# Nanobody substitutions against an archaeal retroviral aspartyl protease

Target, a retroviral aspartyl protease from Archaea (possibly one domain of it): MVRRFDRIRIYKDERLLEVDALFDTGSSESYLAERVAEKVGYERYEEPLKVPLAVESYDAEIIGYSTCFLEIAGYRLPTIKALGVIKGLRVDAIVGIDIIEPYEITLEKDRITYKRSPPGPYLF

Starting nanobody, numbered sequentially along the chain: QVQLVESGGGLVQTGGSLRLSCAASGRTSSLWIMGWFRQAPGKEREFVSSIDWDDGDTFYANSVKGRFTISRDNAKNTVYLQMNSLKAEDTAVYYCAAMKWWTTRPEEAEKYDYWGQGTQVTVSS

This is the structural model for those sequences.
């Protein structure tokens, strides 16, 4: 499990947001904090989903999903992403392996890079 | 486009209070964050406070917390900075700024798209 922080940009409709994202190879999915999702816009579930968060034995409450475009390390990903919305998440966003692996994102000590140019998605 | 006009600067004694205003005009519906910065002679411009245009959420530099309050009047497209318990080190030109996008780091001056001309605040003992 590897973790690194970097700034990402989120685009939805005419809105642009910049937040701190935790890149976490221990997360199978990508998420937004509720406070961020309120700025972006998201769809609520009627009933929240409870899932274990891999780290800290913390159970997460997924209250909805947001569909948006992401810019990571200066590259705007070409397809819309569906990110789960977590109530009480302590970081602004989590970028999980559902994004890290297809785009071959490399988590270096203090920065995020792409293995290939142009970046993916590459499915192997 | 957006124009920002500050007012309310002046001379005030230590311990006194002053309220700055920043009136926004033009395409103000595109704004996300408005903030205040200040610059004393010979010093770098520093962040003072910001307010989210939409929900009124606020952020303050540590040096002004508890003394300054930022607020917004939606009907007037105006942002205010209430400055209480003023100190000599608060002496500076105060600038209003605005940006068309949202960030969790509103203290970064290079992110702001629009700037006012500034208003002088002088705190004398």
């Amino acid at each position: 499990m590897v973790r690194r922080f970097d700034r990402i940009r989120i685009y939805k409709d005419e809105r642009l947001l910049e937040v701190d994202a935790l890149f976490d190879t221990g997360s199978s999915e990508s998420y937004l904090a509720e406070r961020v999702a309120e700025k972006v816009g998201y769809e609520r579930y009627e009933e929240p989903l409870k899932v274990p968060l891999a780290v800290e034995s913390y159970d997460a409450e997924i209250i909805g999903y947001s569909t948006c475009f992401l810019e990571i390390a200066g590259y705007r990903l070409p397809t819309i992403k569906a990110l789960g919305v977590i109530k009480g998440l302590r970081v602004d966003a989590i970028v999980g392996i559902d994004i890290i692996e297809p785009y071959e994102i490399t988590l270096e000590k203090d920065r995020i890079t792409y293995k290939r140019s142009p970046p993916g998605p590459y499915l192997f | 486009q957006v124009q920002l006009v500050e007012s309310g600067g002046g001379l005030v004694q230590t311990g006194g209070s002053l309220r700055l205003s920043c009136a926004a005009s033009g395409r103000t519906s595109s704004l996300w964050i408005m903030g205040w910065f200040r610059q004393a002679p010979g010093k770098e411009r520093e962040f003072v406070s910001s307010i989210d245009w939409d929900d009124g959420d606020t952020f303050y530099a540590n040096s002004v917390k508890g003394r300054f309050t930022i607020s917004r009047d939606n009907a007037k497209n105006t942002v205010y900075l209430q400055m209480n318990s003023l100190k000599a080190e608060d002496t500076a030109v105060y600038y209003c700024a605005a940006m068309k996008w949202w960030t969790t780091r509103p203290e970064e001056a290079e992110k702001y798209d629009y700037w006012g001309q500034g208003t002088q605040v002088t705190v004398s003992s």

All structures, and the effect of every sequence change, were inferred from computer predictions rather than measured.

## CDR2 and CDR3 at target K39 and E18

The first candidate combined D52W and T104W. In the nanobody's CDR2, D52 had formed a salt bridge with target K39. In CDR3, T104 had hydrogen-bonded to target R7 and D92, touched target V19, and paired backbone to backbone with target E18. The candidate scored below the starting sequence, which remained the parent. The model could not place it with confidence. Both substitutions put a bulky ring where a small polar group had been, so either could have been responsible.

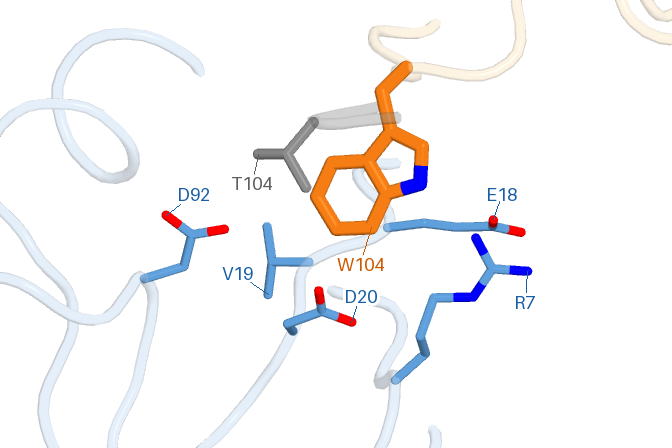
T104W near target R7, E18, V19, D20 and D92, with the old side chain in gray, the new one in orange and target residues in blue. In every panel, a dashed line is a polar contact in that particular model; the text follows the consensus of the predictions, so the two can differ.

The next candidate paired D52S, again at the partner of target K39, with K111E. Nanobody K111 had made a salt bridge with target E18 while lying near the like-charged target R7. By the model, this pair was less likely to bind than the parent, and no reliable pose emerged. Reversing the charge might have eased repulsion from R7, but it would also have set one acid against another at E18, while serine gave up the charge facing K39.

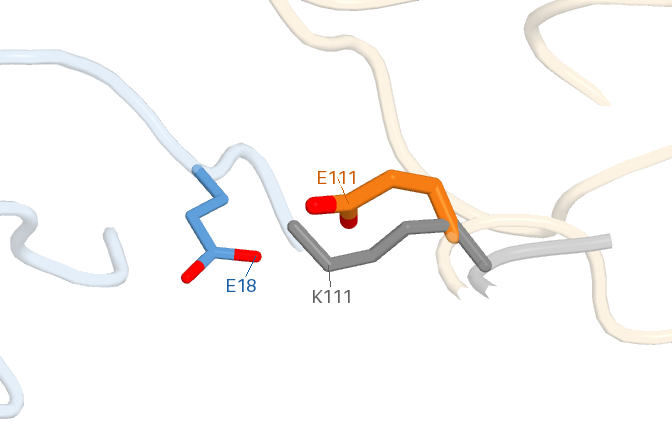
K111E beside target E18.

D55W was then tried with T104S. Like D52, nanobody D55 had formed a salt bridge with target K39, and T104 had held target R7, E18 and D92. The candidate came out behind in the prediction, with its placement uncertain. Serine retains threonine's hydroxyl, so the exchange of an acid for tryptophan was the likelier cause, although this pair could not establish that.

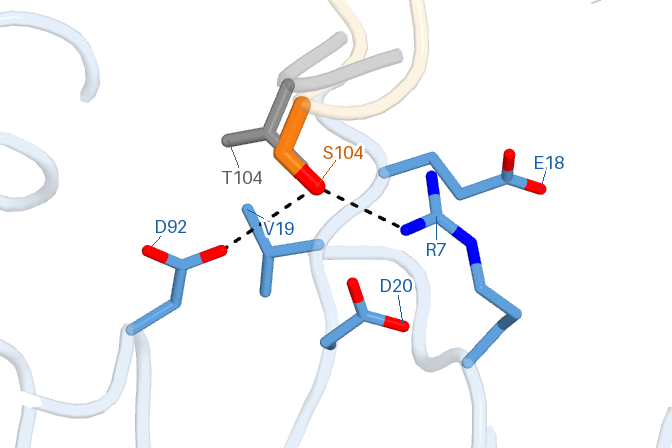
T104S with target R7, E18, V19, D20 and D92.

D55S, made alone, replaced that same partner of target K39 with a small neutral residue. It scored below the parent and gave no dependable pose. Since serine adds no bulk, the result suggested that the negative charge at position 55 mattered.

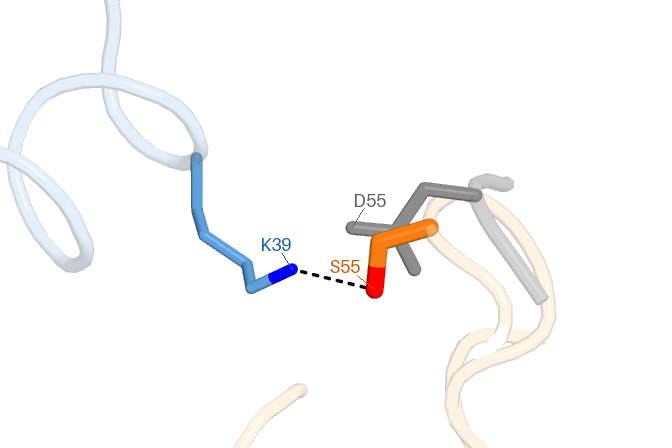
D55S beside target K39.

## The target's L16–E18 surface and its neighbors

W101F changed a CDR3 tryptophan that had rested against target L16 and E18. This candidate came out ahead in the prediction and became the parent sequence. The phenylalanine lay against the same residues, so the contacts did not explain the gain. The smaller ring may simply have fitted more easily over the leucine and the aliphatic part of the glutamate.

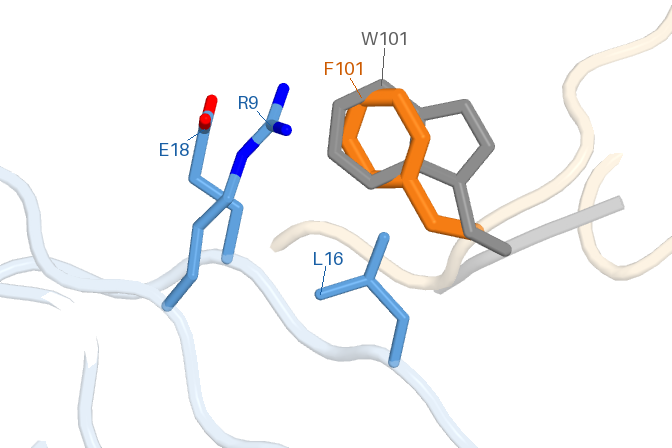
W101F with target R9, L16 and E18.

On this new parent, D55E lengthened the acid that paired with target K39 by one methylene. The model judged it less likely to bind. E55 kept the salt bridge, and nanobody D54 also reached K39, but the longer side chain now approached target E38. That repulsion was a plausible cost. Together with D55S, the result suggested that this position needed both a negative charge and a short reach.

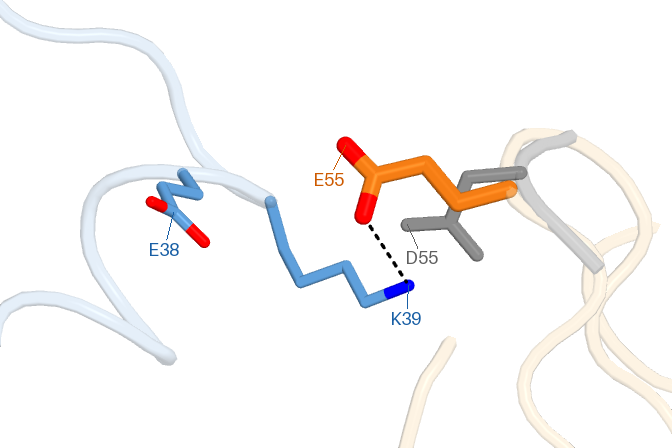
D55E with target E38 and K39.

T103E replaced a nanobody threonine that had hydrogen-bonded to target R7 and to the backbone of target E18. The candidate scored far below the parent, and the model found no convincing placement for it. A glutamate might seem a natural partner for an arginine, but here it probably could not reproduce the short hydroxyl's hydrogen bonds, and it would have brought negative charge close to E18.

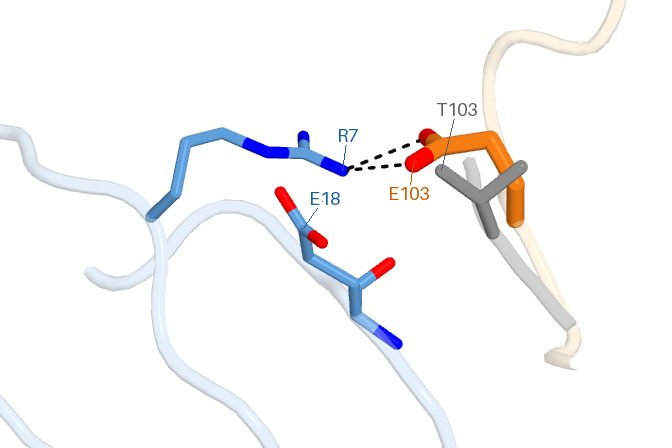
T103E with target R7 and E18.

Another candidate joined K100R to T104S. Nanobody K100 had made no consistent contact with the target. T104 had hydrogen-bonded to target R7, D92 and the E18 backbone, and had leaned on target V19 and D92. The pair scored above the parent, and both substitutions were carried forward.

S104 preserved the hydrogen bonds without the packing, while R100 made no consistent contact either. The hydroxyl therefore seemed more important than threonine's methyl group, although the gain could not be assigned to either substitution. The result also pointed further toward D55W as the problem when T104S had first appeared.

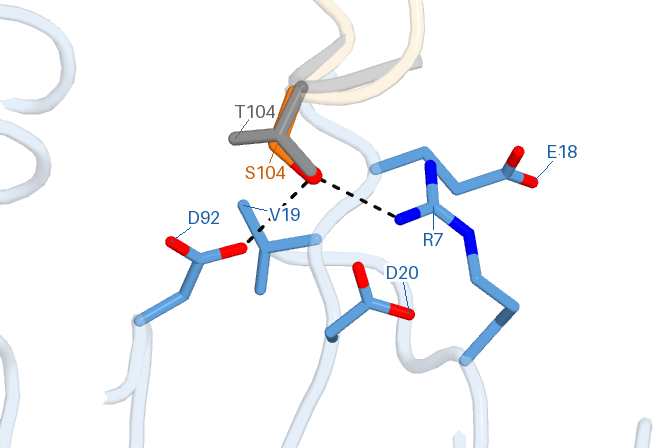
T104S among target R7, E18, V19, D20 and D92.

## Target K39 and the strand from L16 to D20

D55Y and D57N replaced nanobody aspartates that each formed a salt bridge with target K39 in the current parent. This candidate came out far behind in the prediction and had no trustworthy pose. Tyrosine and asparagine can hydrogen-bond, but neither offers a charge to a lysine, so thinning the acidic cluster was the likely cause.

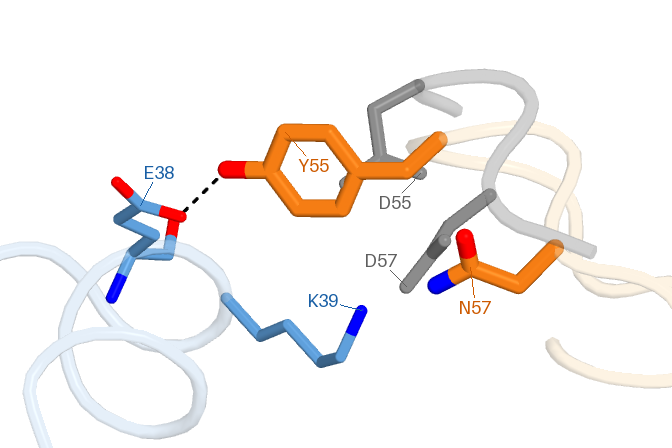
D55Y and D57N near target E38 and K39.

T103P and R105W were made together in CDR3. T103 had hydrogen-bonded to target R7, while R105 had formed a salt bridge with target D20 and lain against R7 despite their like charges. By the model, the candidate was much less likely to bind, and its position on the target was unresolved. Proline lacks a hydroxyl and constrains the backbone, which could have distorted the stretch that paired with the target strand. Tryptophan, meanwhile, could not supply the charge for D20.

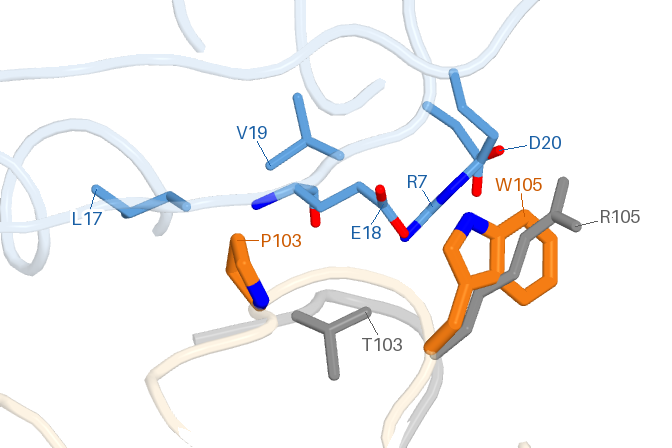
R105W and T103P, overlaid on the parent's pose, with target R7, L17, E18, V19 and D20.

W102Y came with T103A, which removed the hydroxyl facing target R7. Nanobody W102 had made backbone hydrogen bonds with target L16 and E18, and its side chain had covered target L17, V19 and K39. The pair scored far below the parent, without a confident placement. Tyrosine could in principle keep the backbone bonds but offers less nonpolar surface. Its effect could not be separated from the loss of the threonine.

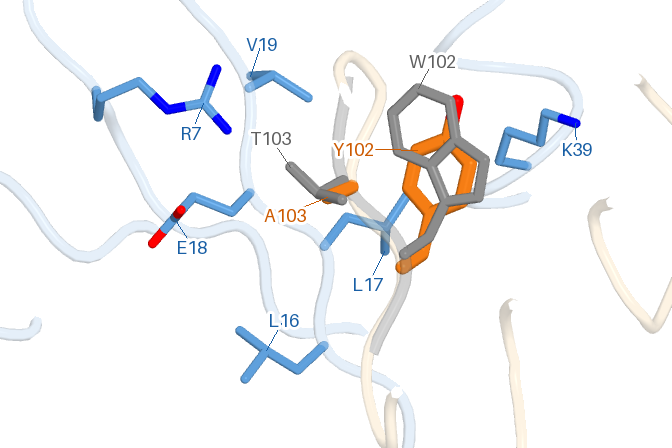
W102Y and T103A, overlaid on the parent's pose, with target R7, L16, L17, E18, V19 and K39.

D52S and D55N together neutralized aspartates that had paired with target K39. The prediction put this candidate far behind the parent. Both new side chains only grazed K39. Nanobody D54 traded its salt bridge with target R15 for one with K39, and nanobody W32, in CDR1, lost its packing against target L17 and K39. Asparagine has nearly the shape of aspartate, so the weak contact again pointed to charge, which may also have helped hold the neighboring loop in place.

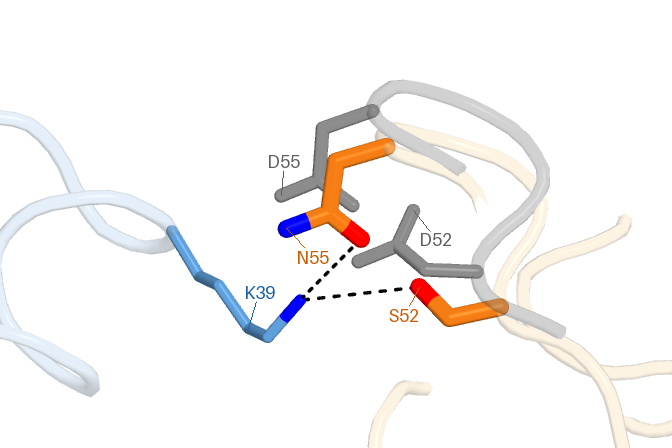
D52S and D55N beside target K39.

## CDR3 at target R7, E18 and D20

S104Y, a single substitution, replaced the serine that hydrogen-bonded to target R7 and D92 and paired with the backbone of target E18. It was much less likely to bind, according to the model, which could not settle on a pose. Tyrosine also carries a hydroxyl, but at the far end of a large ring. The site probably had room only for a small residue with its hydroxyl near the backbone.

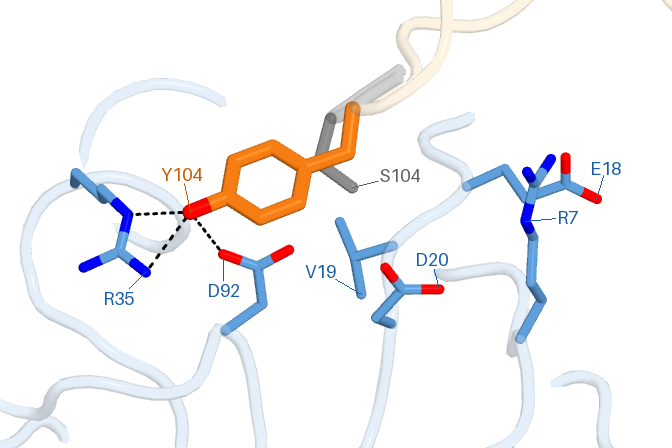
S104Y with target R7, E18, V19, D20, R35 and D92.

F101W restored the original tryptophan where phenylalanine had covered target L16 and E18, and R105L replaced the arginine that paired with target D20. The candidate fell far below the parent in score and had no reliable placement. Tryptophan had already trailed phenylalanine here, yet had been compatible with a defined interface. That made the lost salt bridge a reasonable suspect for the additional damage.

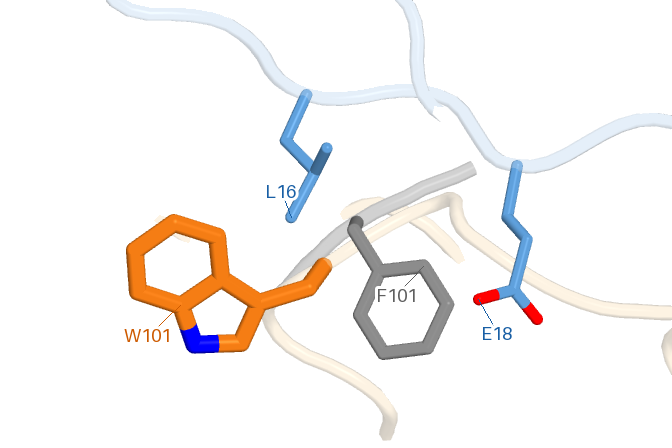
F101W, overlaid on the parent's pose, with target L16 and E18.

F101N and R105Y altered the same positions, which had faced target L16 and E18, and target R7 and D20, respectively. This pair, too, came out far behind in the prediction. N101 touched only L16, while Y105 lay against R7, E18 and D20 and hydrogen-bonded to D20.

Elsewhere, nanobody T103 gained a hydrogen bond to target E18, and nanobody E108 a salt bridge with target R7. However, nanobody W32, D54 and D57 lost their contacts with target L17, R15 and K39, respectively. The new contacts apparently did not make up for these losses, the missing ring at 101 and the missing charge at 105.

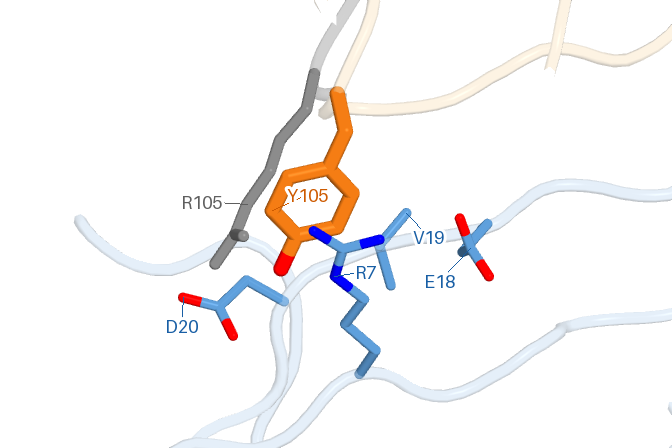
R105Y with target R7, E18, V19 and D20.

## CDR1, CDR2 and target R15

W53L and D54L changed adjacent CDR2 residues. W53 had made no lasting contact with the target, whereas D54 had formed a salt bridge with target R15. The model rated the candidate more likely to bind, and it became the parent sequence. L53 also lacked a lasting contact, and L54 merely brushed R15. The contacts did not account for the gain, and neither substitution was tested alone, but the salt bridge to R15 was evidently dispensable in this setting.

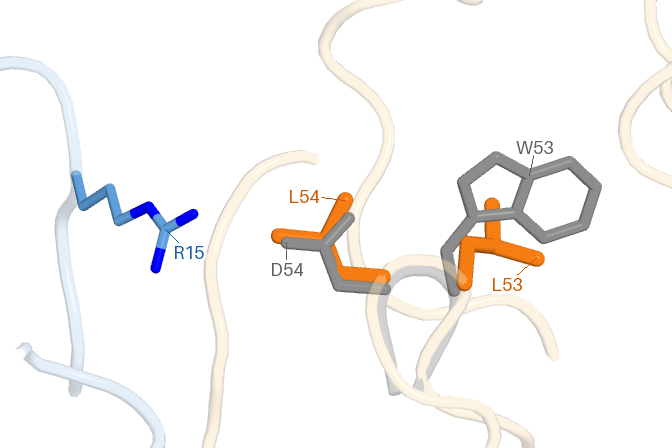
D54L and W53L near target R15.

W32L was combined with S104W. Nanobody W32 had lain against target R15, L17 and K39, and S104 had hydrogen-bonded to target R7, D92 and the E18 backbone. The candidate scored far below the parent, and its pose was uncertain. A large ring at 104 probably crowded the site, as the earlier aromatic substitutions had suggested, so the separate effect of shrinking W32 remained unknown.

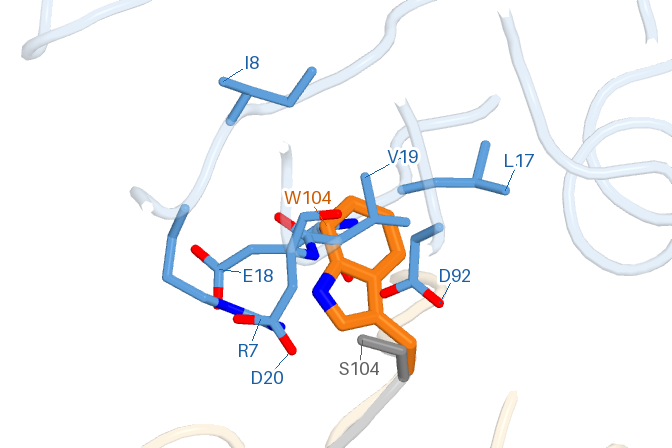
S104W, overlaid on the parent's pose, with target R7, I8, L17, E18, V19, D20 and D92.

## The interface as a whole

The best design carried W53L, D54L, K100R, W101F and T104S. It came out far ahead of the starting nanobody in the prediction, with a confidently modelled interface.

Its sequence: QVQLVESGGGLVQTGGSLRLSCAASGRTSSLWIMGWFRQAPGKEREFVSSIDLLDGDTFYANSVKGRFTISRDNAKNTVYLQMNSLKAEDTAVYYCAAMRFWTSRPEEAEKYDYWGQGTQVTVSS

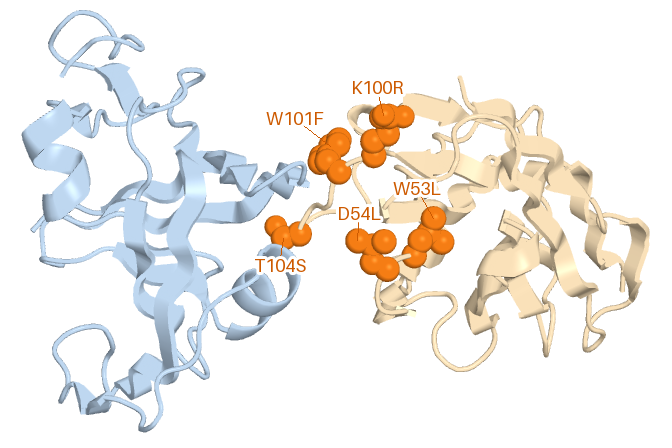
The whole final complex, with the target in pale blue, the nanobody in pale orange and side chains that differ from the start as orange spheres.

The predictions favored a CDR3 that paired with the target strand, using the backbone of nanobody residues 102 and 104 to meet target L16 and E18. Aromatic side chains flanked this pairing: F101, preferred to tryptophan, on target L16 and E18; W102 on target L17, V19 and K39; and W32 on target R15, L17 and K39. Small hydroxyl residues suited the polar positions, with T103 facing target R7 and S104 facing target R7 and D92.

Complementary charges completed the favored interface. Nanobody D52, D55 and D57 surrounded target K39, R105 paired with target D20, and K111 paired with target E18. The evidence was most direct at positions 55, 101, 103 and 104, where single substitutions were compared. The other preferences rested on modelled contacts and paired changes.

The predictions argued against neutralizing the acids around target K39, lengthening D55 toward target E38, replacing T103, putting a large ring at 104, or giving up the positive charge at 105. They tolerated losing the salt bridge to target R15, while the acids at K39 and the close fit along the strand remained in every favored design.